Mutating a nanobody against a Sphingobacterium PARP-type domain

The target, a PARP-type domain-containing protein from Sphingobacterium: MTQMLSSKTLTAKKSHRCDFCGMPIDIGEQYNRSFNVGDSAFTWKSHIHCDKIVEKIIDWDDLDDGGCSSDDFWTHVAVEWEKINNKSSTGQSYRQMLDEVRKHHNI

The starting nanobody, numbered sequentially rather than by an antibody scheme: EVQLQASGGGLVQAGGSLRLSCAASGRLSGFYVLAWFRQAPGKEREFVTAIIKIIGGTSYTDSVKGRFTISRDNAKNTVYLEMNSLKPEDTAVYYCATGRFTGDTTVSDPSSYDYWGQGTQVTVSS

Predicted complex (target, then binder):
């Protein structure tokens, strides 16, 4: 069976949860859906902006065999936020950190 | 810009094994796919396997399942293709390739890949 591993940009017909940040993908919002079929079938849904953040701040070699979990995503976002702001991320809102990292990278 | 170096090809008897390497120079974001394609004389280039680390995924064409394994090396931006139980029909130039795995991407489609290595010859004798 050749290739069922693909990604598509879709418009949400219902609310989904982003597998990187855990926040909603709203009805009408464009998002990326990745999937593989077969014995190891998975579906992965993500905000377009979260994909762009991953592309900017996470290197291929930083990932392990299990991929980028939500915990991995937030660890990298927090580290990037600390670099941008030169201070600890302790106590910072996840939403604010994500927004500021997006703004810094024009995402 | 990314440059890819494929190596490890050679001549092997049917039933034998080889390990190919593909090393990338330059930065690969977490959204890059590393893949192997092959081209036999007189045939079109065909998909063999790919690894997509961001979602923890691998894909194999049916003719190599159970015989070939794609894996990563601890070295930066490097993957291996472990080829076992080789058959004469596996004879080809093997190319590694990389491209971004973003919206509207299919890993078996060569058009998904922006950077291609030179290729390494694998010859399997009867």

All structures and binding effects described here were computed, and none was measured.

The first candidate was I54L, in the nanobody's CDR2. The isoleucine rested against the target's F20, V54, L63 and C68 and shared a backbone hydrogen bond with C68. The mutation was predicted to weaken binding, so the starting design remained the reference, the best design so far. Leucine kept all those partners. Its branch lies farther from the backbone, which might alter the fit, but the contacts do not explain the loss.

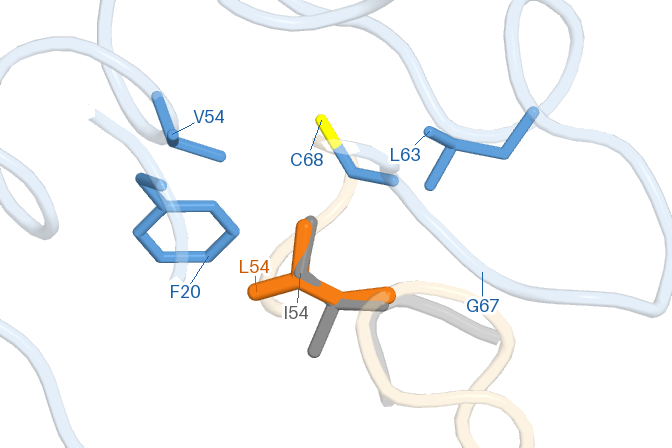
I54L beside the target's F20, V54, L63 and C68, with the old side chain in gray, the new one in orange and target residues in blue. In every panel, a dashed line is a polar contact in that particular model; the discussion ignores those that don't recur across predictions.

F31L+I55L changed CDR1 and CDR2 together. F31 lay against the target's F20, D51 and V54, while I55 touched its W44. Predicted affinity was higher, and this became the reference. L31 traded the ring's packing for hydrogen bonds from its backbone to the target's E55 and W60, and neighboring CDR1 contacts rearranged. L55 reached the target's F42 and S69 as well as W44, and made a backbone hydrogen bond with C68. Leucine may cover that aromatic patch better, though either mutation could account for the gain.

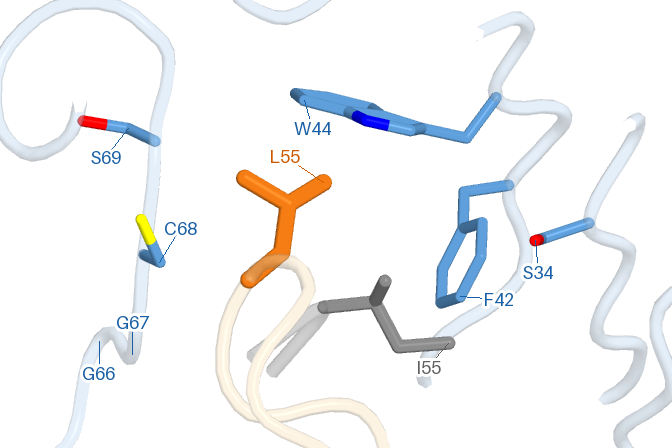
I55L with the target's F42, W44, C68 and S69.

V107F altered a CDR3 valine that met the target's L5 through both packing and a backbone hydrogen bond. The candidate came out far behind in the prediction. No reliable binding pose emerged, leaving no new contacts to inspect. A plausible reading is that a phenyl ring is too bulky where the two backbones run so close.

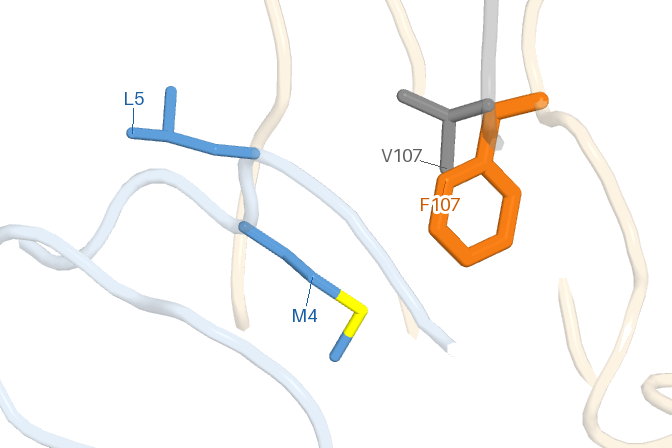
V107F next to the target's M4 and L5.

L28K+I52D replaced a CDR1 leucine lying on the target's W60 and a CDR2 isoleucine lying on its L5. The predicted effect was strongly negative, and the nanobody could not be placed with confidence. Both mutations put a charge against a hydrophobic partner, which probably costs favorable contact with water for little return. Their shares of the loss cannot be separated.

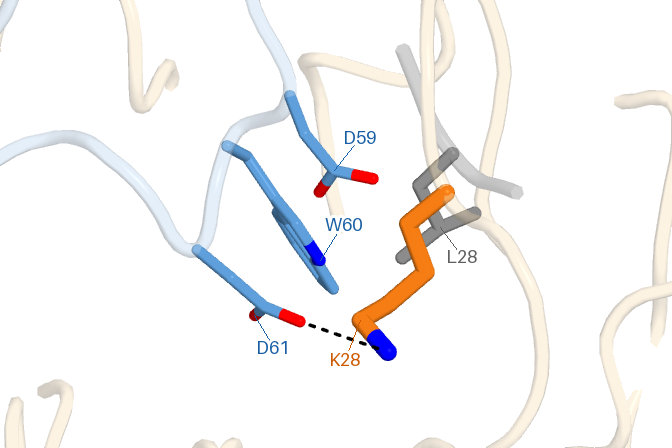
L28K near the target's D59, W60 and D61.

L28D+V33Y stayed within CDR1, where L28 leaned on the target's W60 and V33 only grazed it. Predicted affinity was much lower, again without a dependable pose. Aspartate is a poor substitute for leucine against a tryptophan, and it could be repelled by the target's nearby D59 and D61. The larger tyrosine may also have crowded the loop.

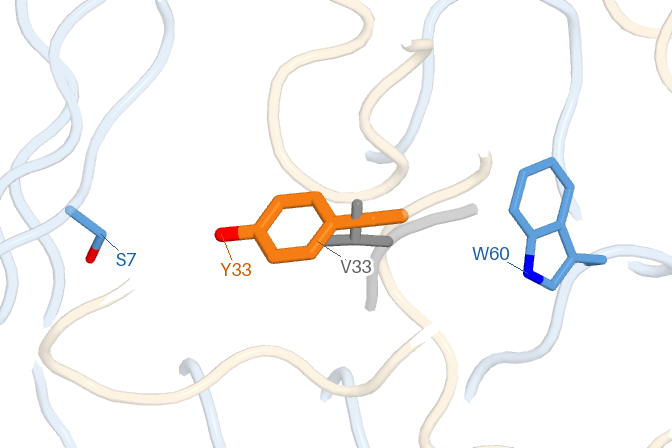
V33Y with the target's S7 and W60.

G56Q+S59M+G103Y spanned CDR2 and CDR3. The backbone of G56 was hydrogen-bonded to the target's G66 and that of G103 to its S7, while S59 touched its L5. The combination was predicted to weaken binding greatly, and no trustworthy complex was found. Glycine allows close approaches and unusual backbone angles, so a large side chain at either glycine site could have been disruptive. The methionine's part is unknown.

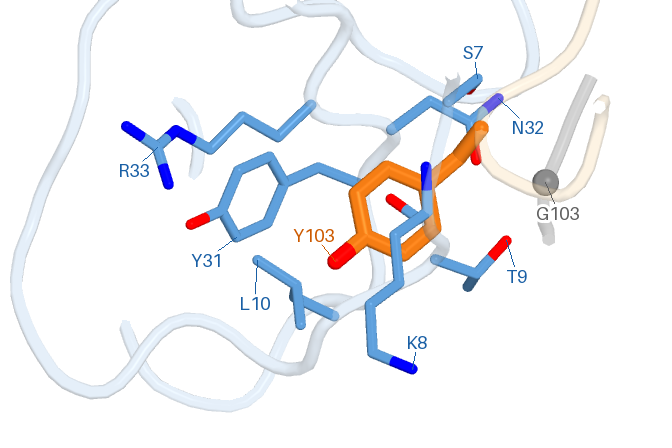
G103Y, laid onto the earlier design's pose, among the target's S7, K8, T9 and N32.

R100K+D104Y changed CDR3, where R100 rested on the target's E55. D104 paired its backbone with the target's S7 and hydrogen-bonded to the backbone of its T9. This candidate was far inferior by the score, and its pose was uncertain. Tyrosine may be unable to reproduce the short aspartate's bond to T9, and lysine keeps arginine's charge but lacks its broad, flat tip. Either could have mattered.

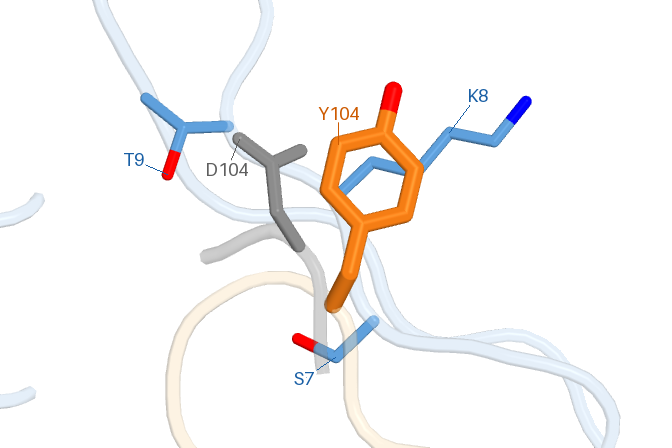
D104Y alongside the target's S7, K8 and T9.

G103N changed only the CDR3 glycine whose backbone bonded to the target's S7. Predicted affinity was sharply lower. The asparagine merely brushed the target's S7, T9 and N32, and the hydrogen bond was gone. The nanobody's R100 gained a salt bridge to the target's E55, but its Y32 lost contact with the target's D51. Together with the earlier tyrosine variant, this suggests that the loop needs glycine's compactness or flexibility at 103.

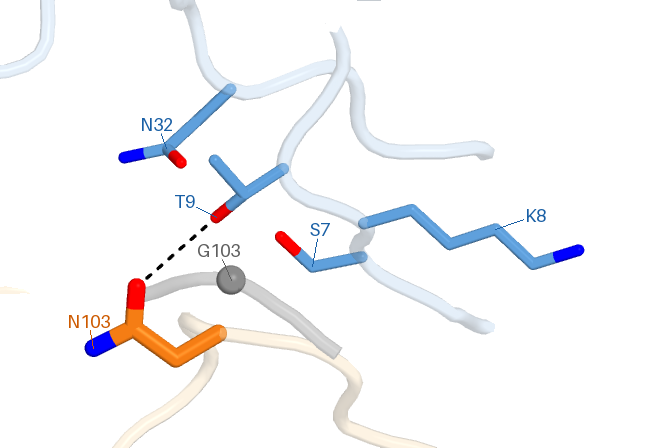
G103N beside the target's S7, T9 and N32.

G56L+T102P replaced the CDR2 glycine bonded to the target's G66 and a CDR3 threonine in faint contact with its S7, N32, D51 and E55. The pair finished well behind in the prediction, with no credible pose. Leucine may have been too large so near the target's backbone, or proline may have forced CDR3 out of shape.

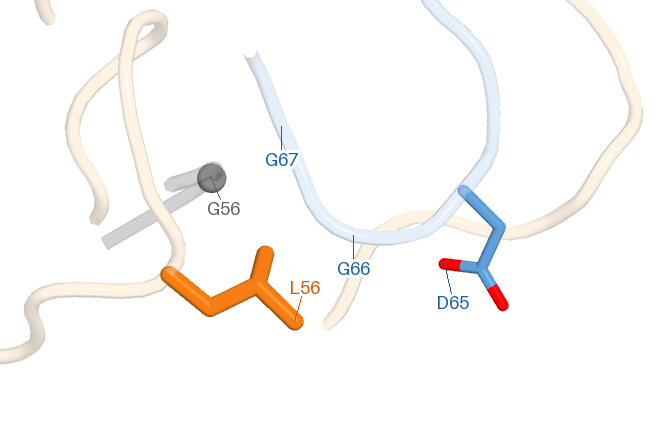
G56L by the target's D65, G66 and G67.

G56A added a methyl group at the same CDR2 position, where glycine's backbone bonded to the target's G66. It was predicted to strengthen binding and became the reference. Alanine packed against G66 in place of the hydrogen bond. CDR1 also readjusted, with the nanobody's R27 and L28 regaining bonds to the backbone of the target's E55 and W60, respectively. The site seems to have room for a methyl but perhaps not for glutamine or leucine, although those were only tried alongside other mutations.

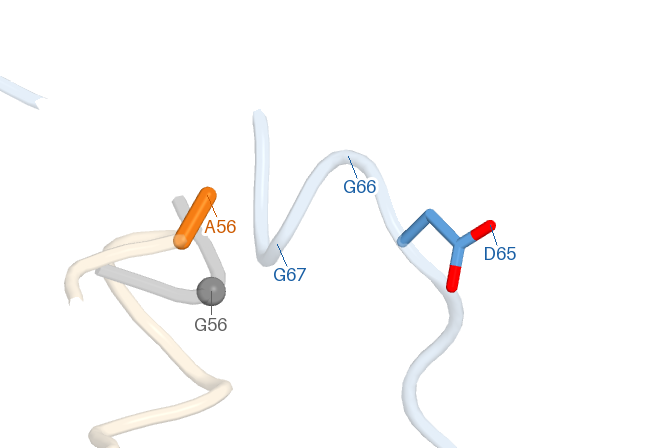
G56A with the target's D65, G66 and G67.

F101S+V107W swapped large for small and small for large in CDR3. F101 covered the target's L5, S6, S7 and S34, and V107 held its L5. The predicted effect was heavily negative. The nanobody shifted on the target, S101 found no lasting partner, and W107 lay on the target's M4 without the backbone bond to L5. Several CDR1 hydrogen bonds also disappeared. Losing the ring at 101 probably removed an anchor, while tryptophan at 107 may have posed the same size problem as phenylalanine.

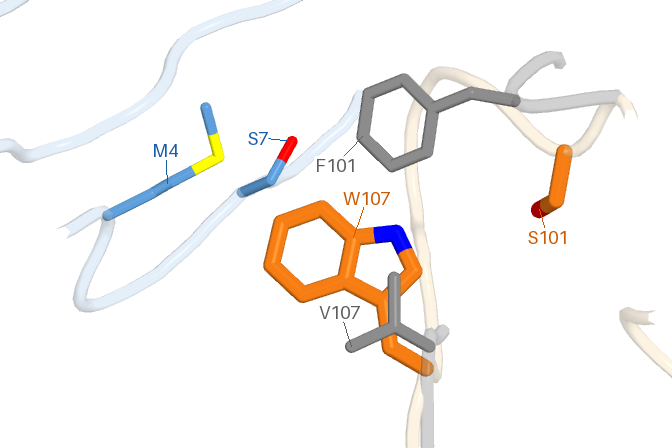
F101S+V107W near the target's M4 and S7, with the old binder laid onto the new pose.

Y32W+L55A+R100K touched every CDR. The backbone of Y32 bonded to the target's W60, L55 sat on its F42 and W44, and R100 formed a salt bridge with its E55. The candidate was inferior by the score. W32 packed against the target's F20, D51, V54 and E55 and hydrogen-bonded to E55. However, A55 contacted the target's C68 and S69 without reaching the aromatic pair, K100 had no stable contact, and the nanobody's R27 lost hydrogen bonds. Those losses likely outweighed anything tryptophan added.

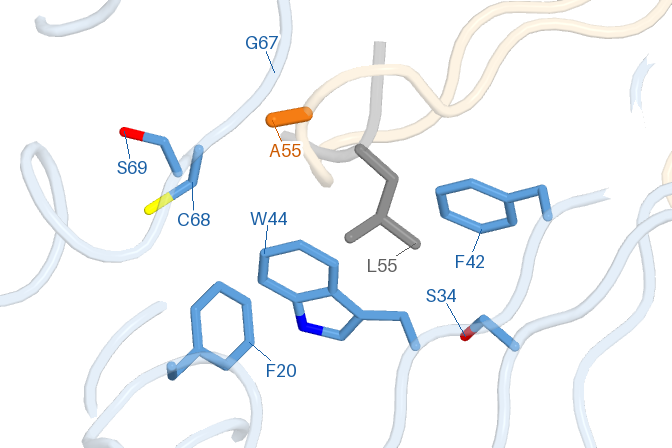
L55A with the target's F42, W44, C68 and S69.

R27E+S59Q reversed a charge in CDR1 and lengthened a side chain in CDR2. R27 formed a salt bridge with the target's D59 and bonded to the backbone of its E55 and K56, whereas S59 was only loosely near its M4, L5 and N36. Predicted affinity was far lower, and no convincing pose was obtained. The charge reversal is the likelier cause, since glutamate would face an acidic patch and cannot donate arginine's hydrogen bonds, but it was not tested alone.

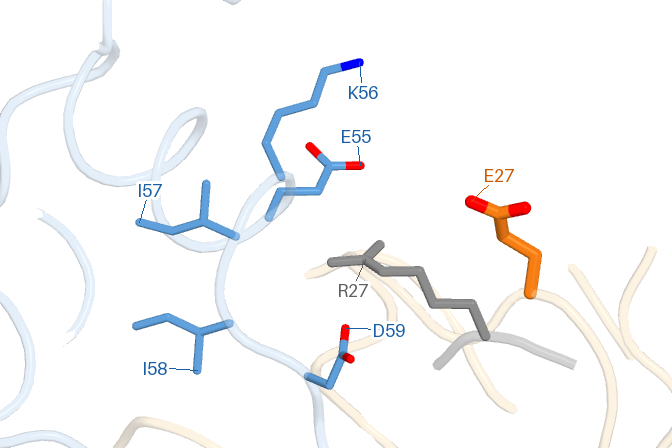
R27E, laid onto the earlier design's pose, near the target's E55, K56 and D59.

G30A+K53P+I54L combined CDR1 and CDR2 mutations. G30 shared a backbone hydrogen bond with the target's I58. K53 lay against the target's W60 and L63 and bonded to their backbone, and I54 touched its F20, V54, I58, L63 and C68. The candidate came out ahead in the prediction and became the reference. A30 kept its bond and added packing against the target's I58 and L63. P53 still rested on W60 and L63, while the nanobody's framework R72 took up the hydrogen bonds to them and gave up its salt bridge with the target's D65. L54 retained isoleucine's partners except I58. The methyl may fill a gap and proline may stiffen CDR2, but neither was isolated. I54L had been unfavorable alone, so it may either suit its new neighbors or be carried by them.

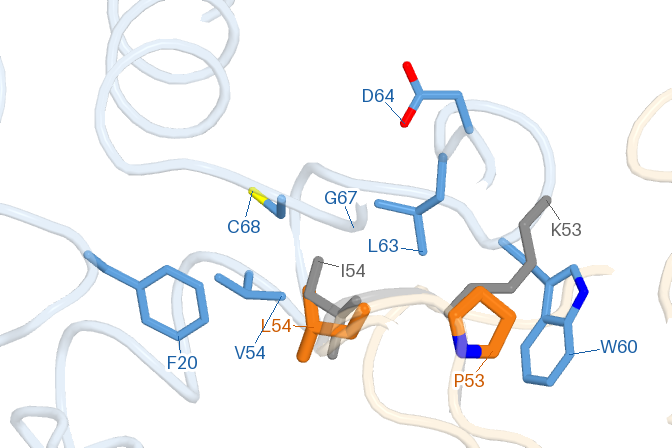
I54L+K53P among the target's F20, V54, W60, L63 and C68.

T105L altered a CDR3 threonine that paired backbones with the target's S7. Predicted affinity was essentially unchanged, and the reference was kept. Leucine preserved that bond. Nearby, the nanobody's T102 and G103 gained bonds to the target's D51 and K8, respectively, while its D104 lost one to S7. Position 105 appears to contribute mainly through its backbone.

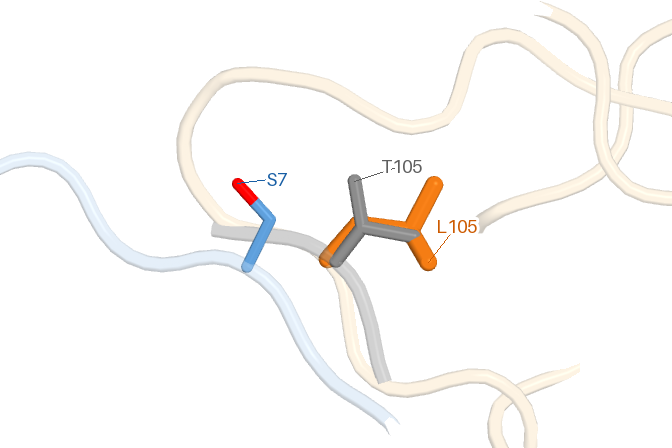
T105L beside the target's S7.

L55Q+F101L changed the CDR2 leucine on the target's F42 and W44 and the CDR3 phenylalanine on its L5, S6, S7 and S34. The pair was predicted to weaken binding substantially. Q55 touched only F42, L101 reached only L5 and S7, and the nanobody's L54 lost the target's V54 and L63. A polar amide at 55 and a smaller side chain at 101 probably each left surface uncovered, though their effects were not separated.

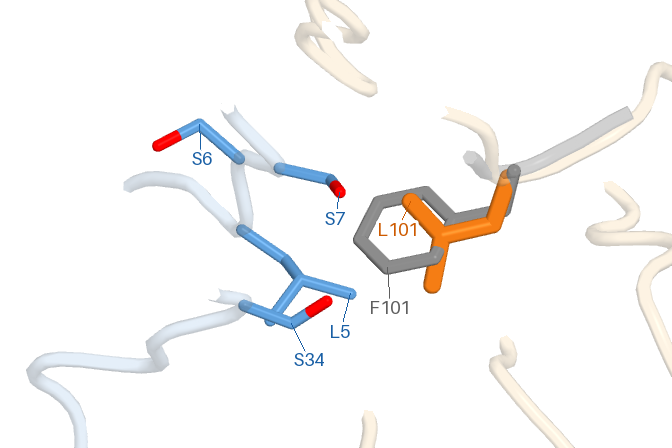
F101L with the target's L5, S6, S7 and S34.

The best design overall carried G30A+F31L+K53P+I54L+I55L+G56A. Its predicted affinity was far higher than that of the start, and its interface was modelled with confidence.

Its sequence: EVQLQASGGGLVQAGGSLRLSCAASGRLSALYVLAWFRQAPGKEREFVTAIIPLLAGTSYTDSVKGRFTISRDNAKNTVYLEMNSLKPEDTAVYYCATGRFTGDTTVSDPSSYDYWGQGTQVTVSS

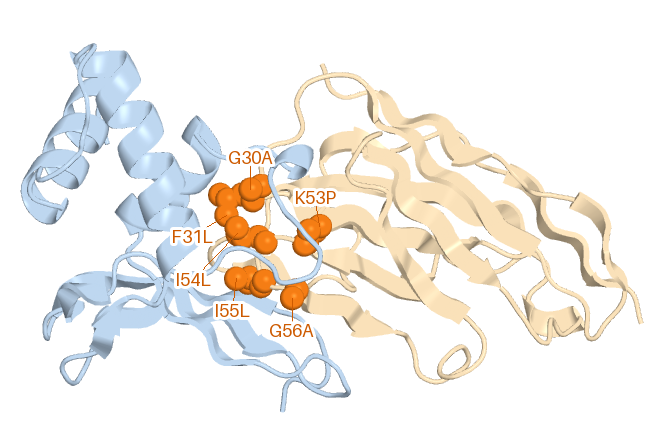
The whole final complex, with the target in pale blue, the nanobody in pale orange and side chains that differ from the start as orange spheres.

Against this target, the predictions favor compact hydrophobic side chains in CDR1 and CDR2. The nanobody's L28, A30 and P53 cover the stretch containing the target's I58, W60 and L63, and its I52 meets the target's L5. Its position 54 takes a branched aliphatic residue against the target's F20, V54, L63 and C68, position 55 suits leucine against F42 and W44, and position 56 suits alanine against G66. Arginines at the nanobody's 27 and 100 complement the target's acidic D59 and E55. In CDR3, the predictions favor phenylalanine at 101, glycine at 103, aspartate at 104 and valine at 107, preserving packing and backbone bonds along the target's L5 to T9, while 105 accepts threonine or leucine.

The clearest changes to avoid are an aromatic ring at the nanobody's 107 and replacing its G103. Evidence from combined mutations also argues against charges at its 28 and 52, an acid at 27, lysine at 100, long side chains at 56, a small or polar residue at 55, and losing the ring at 101.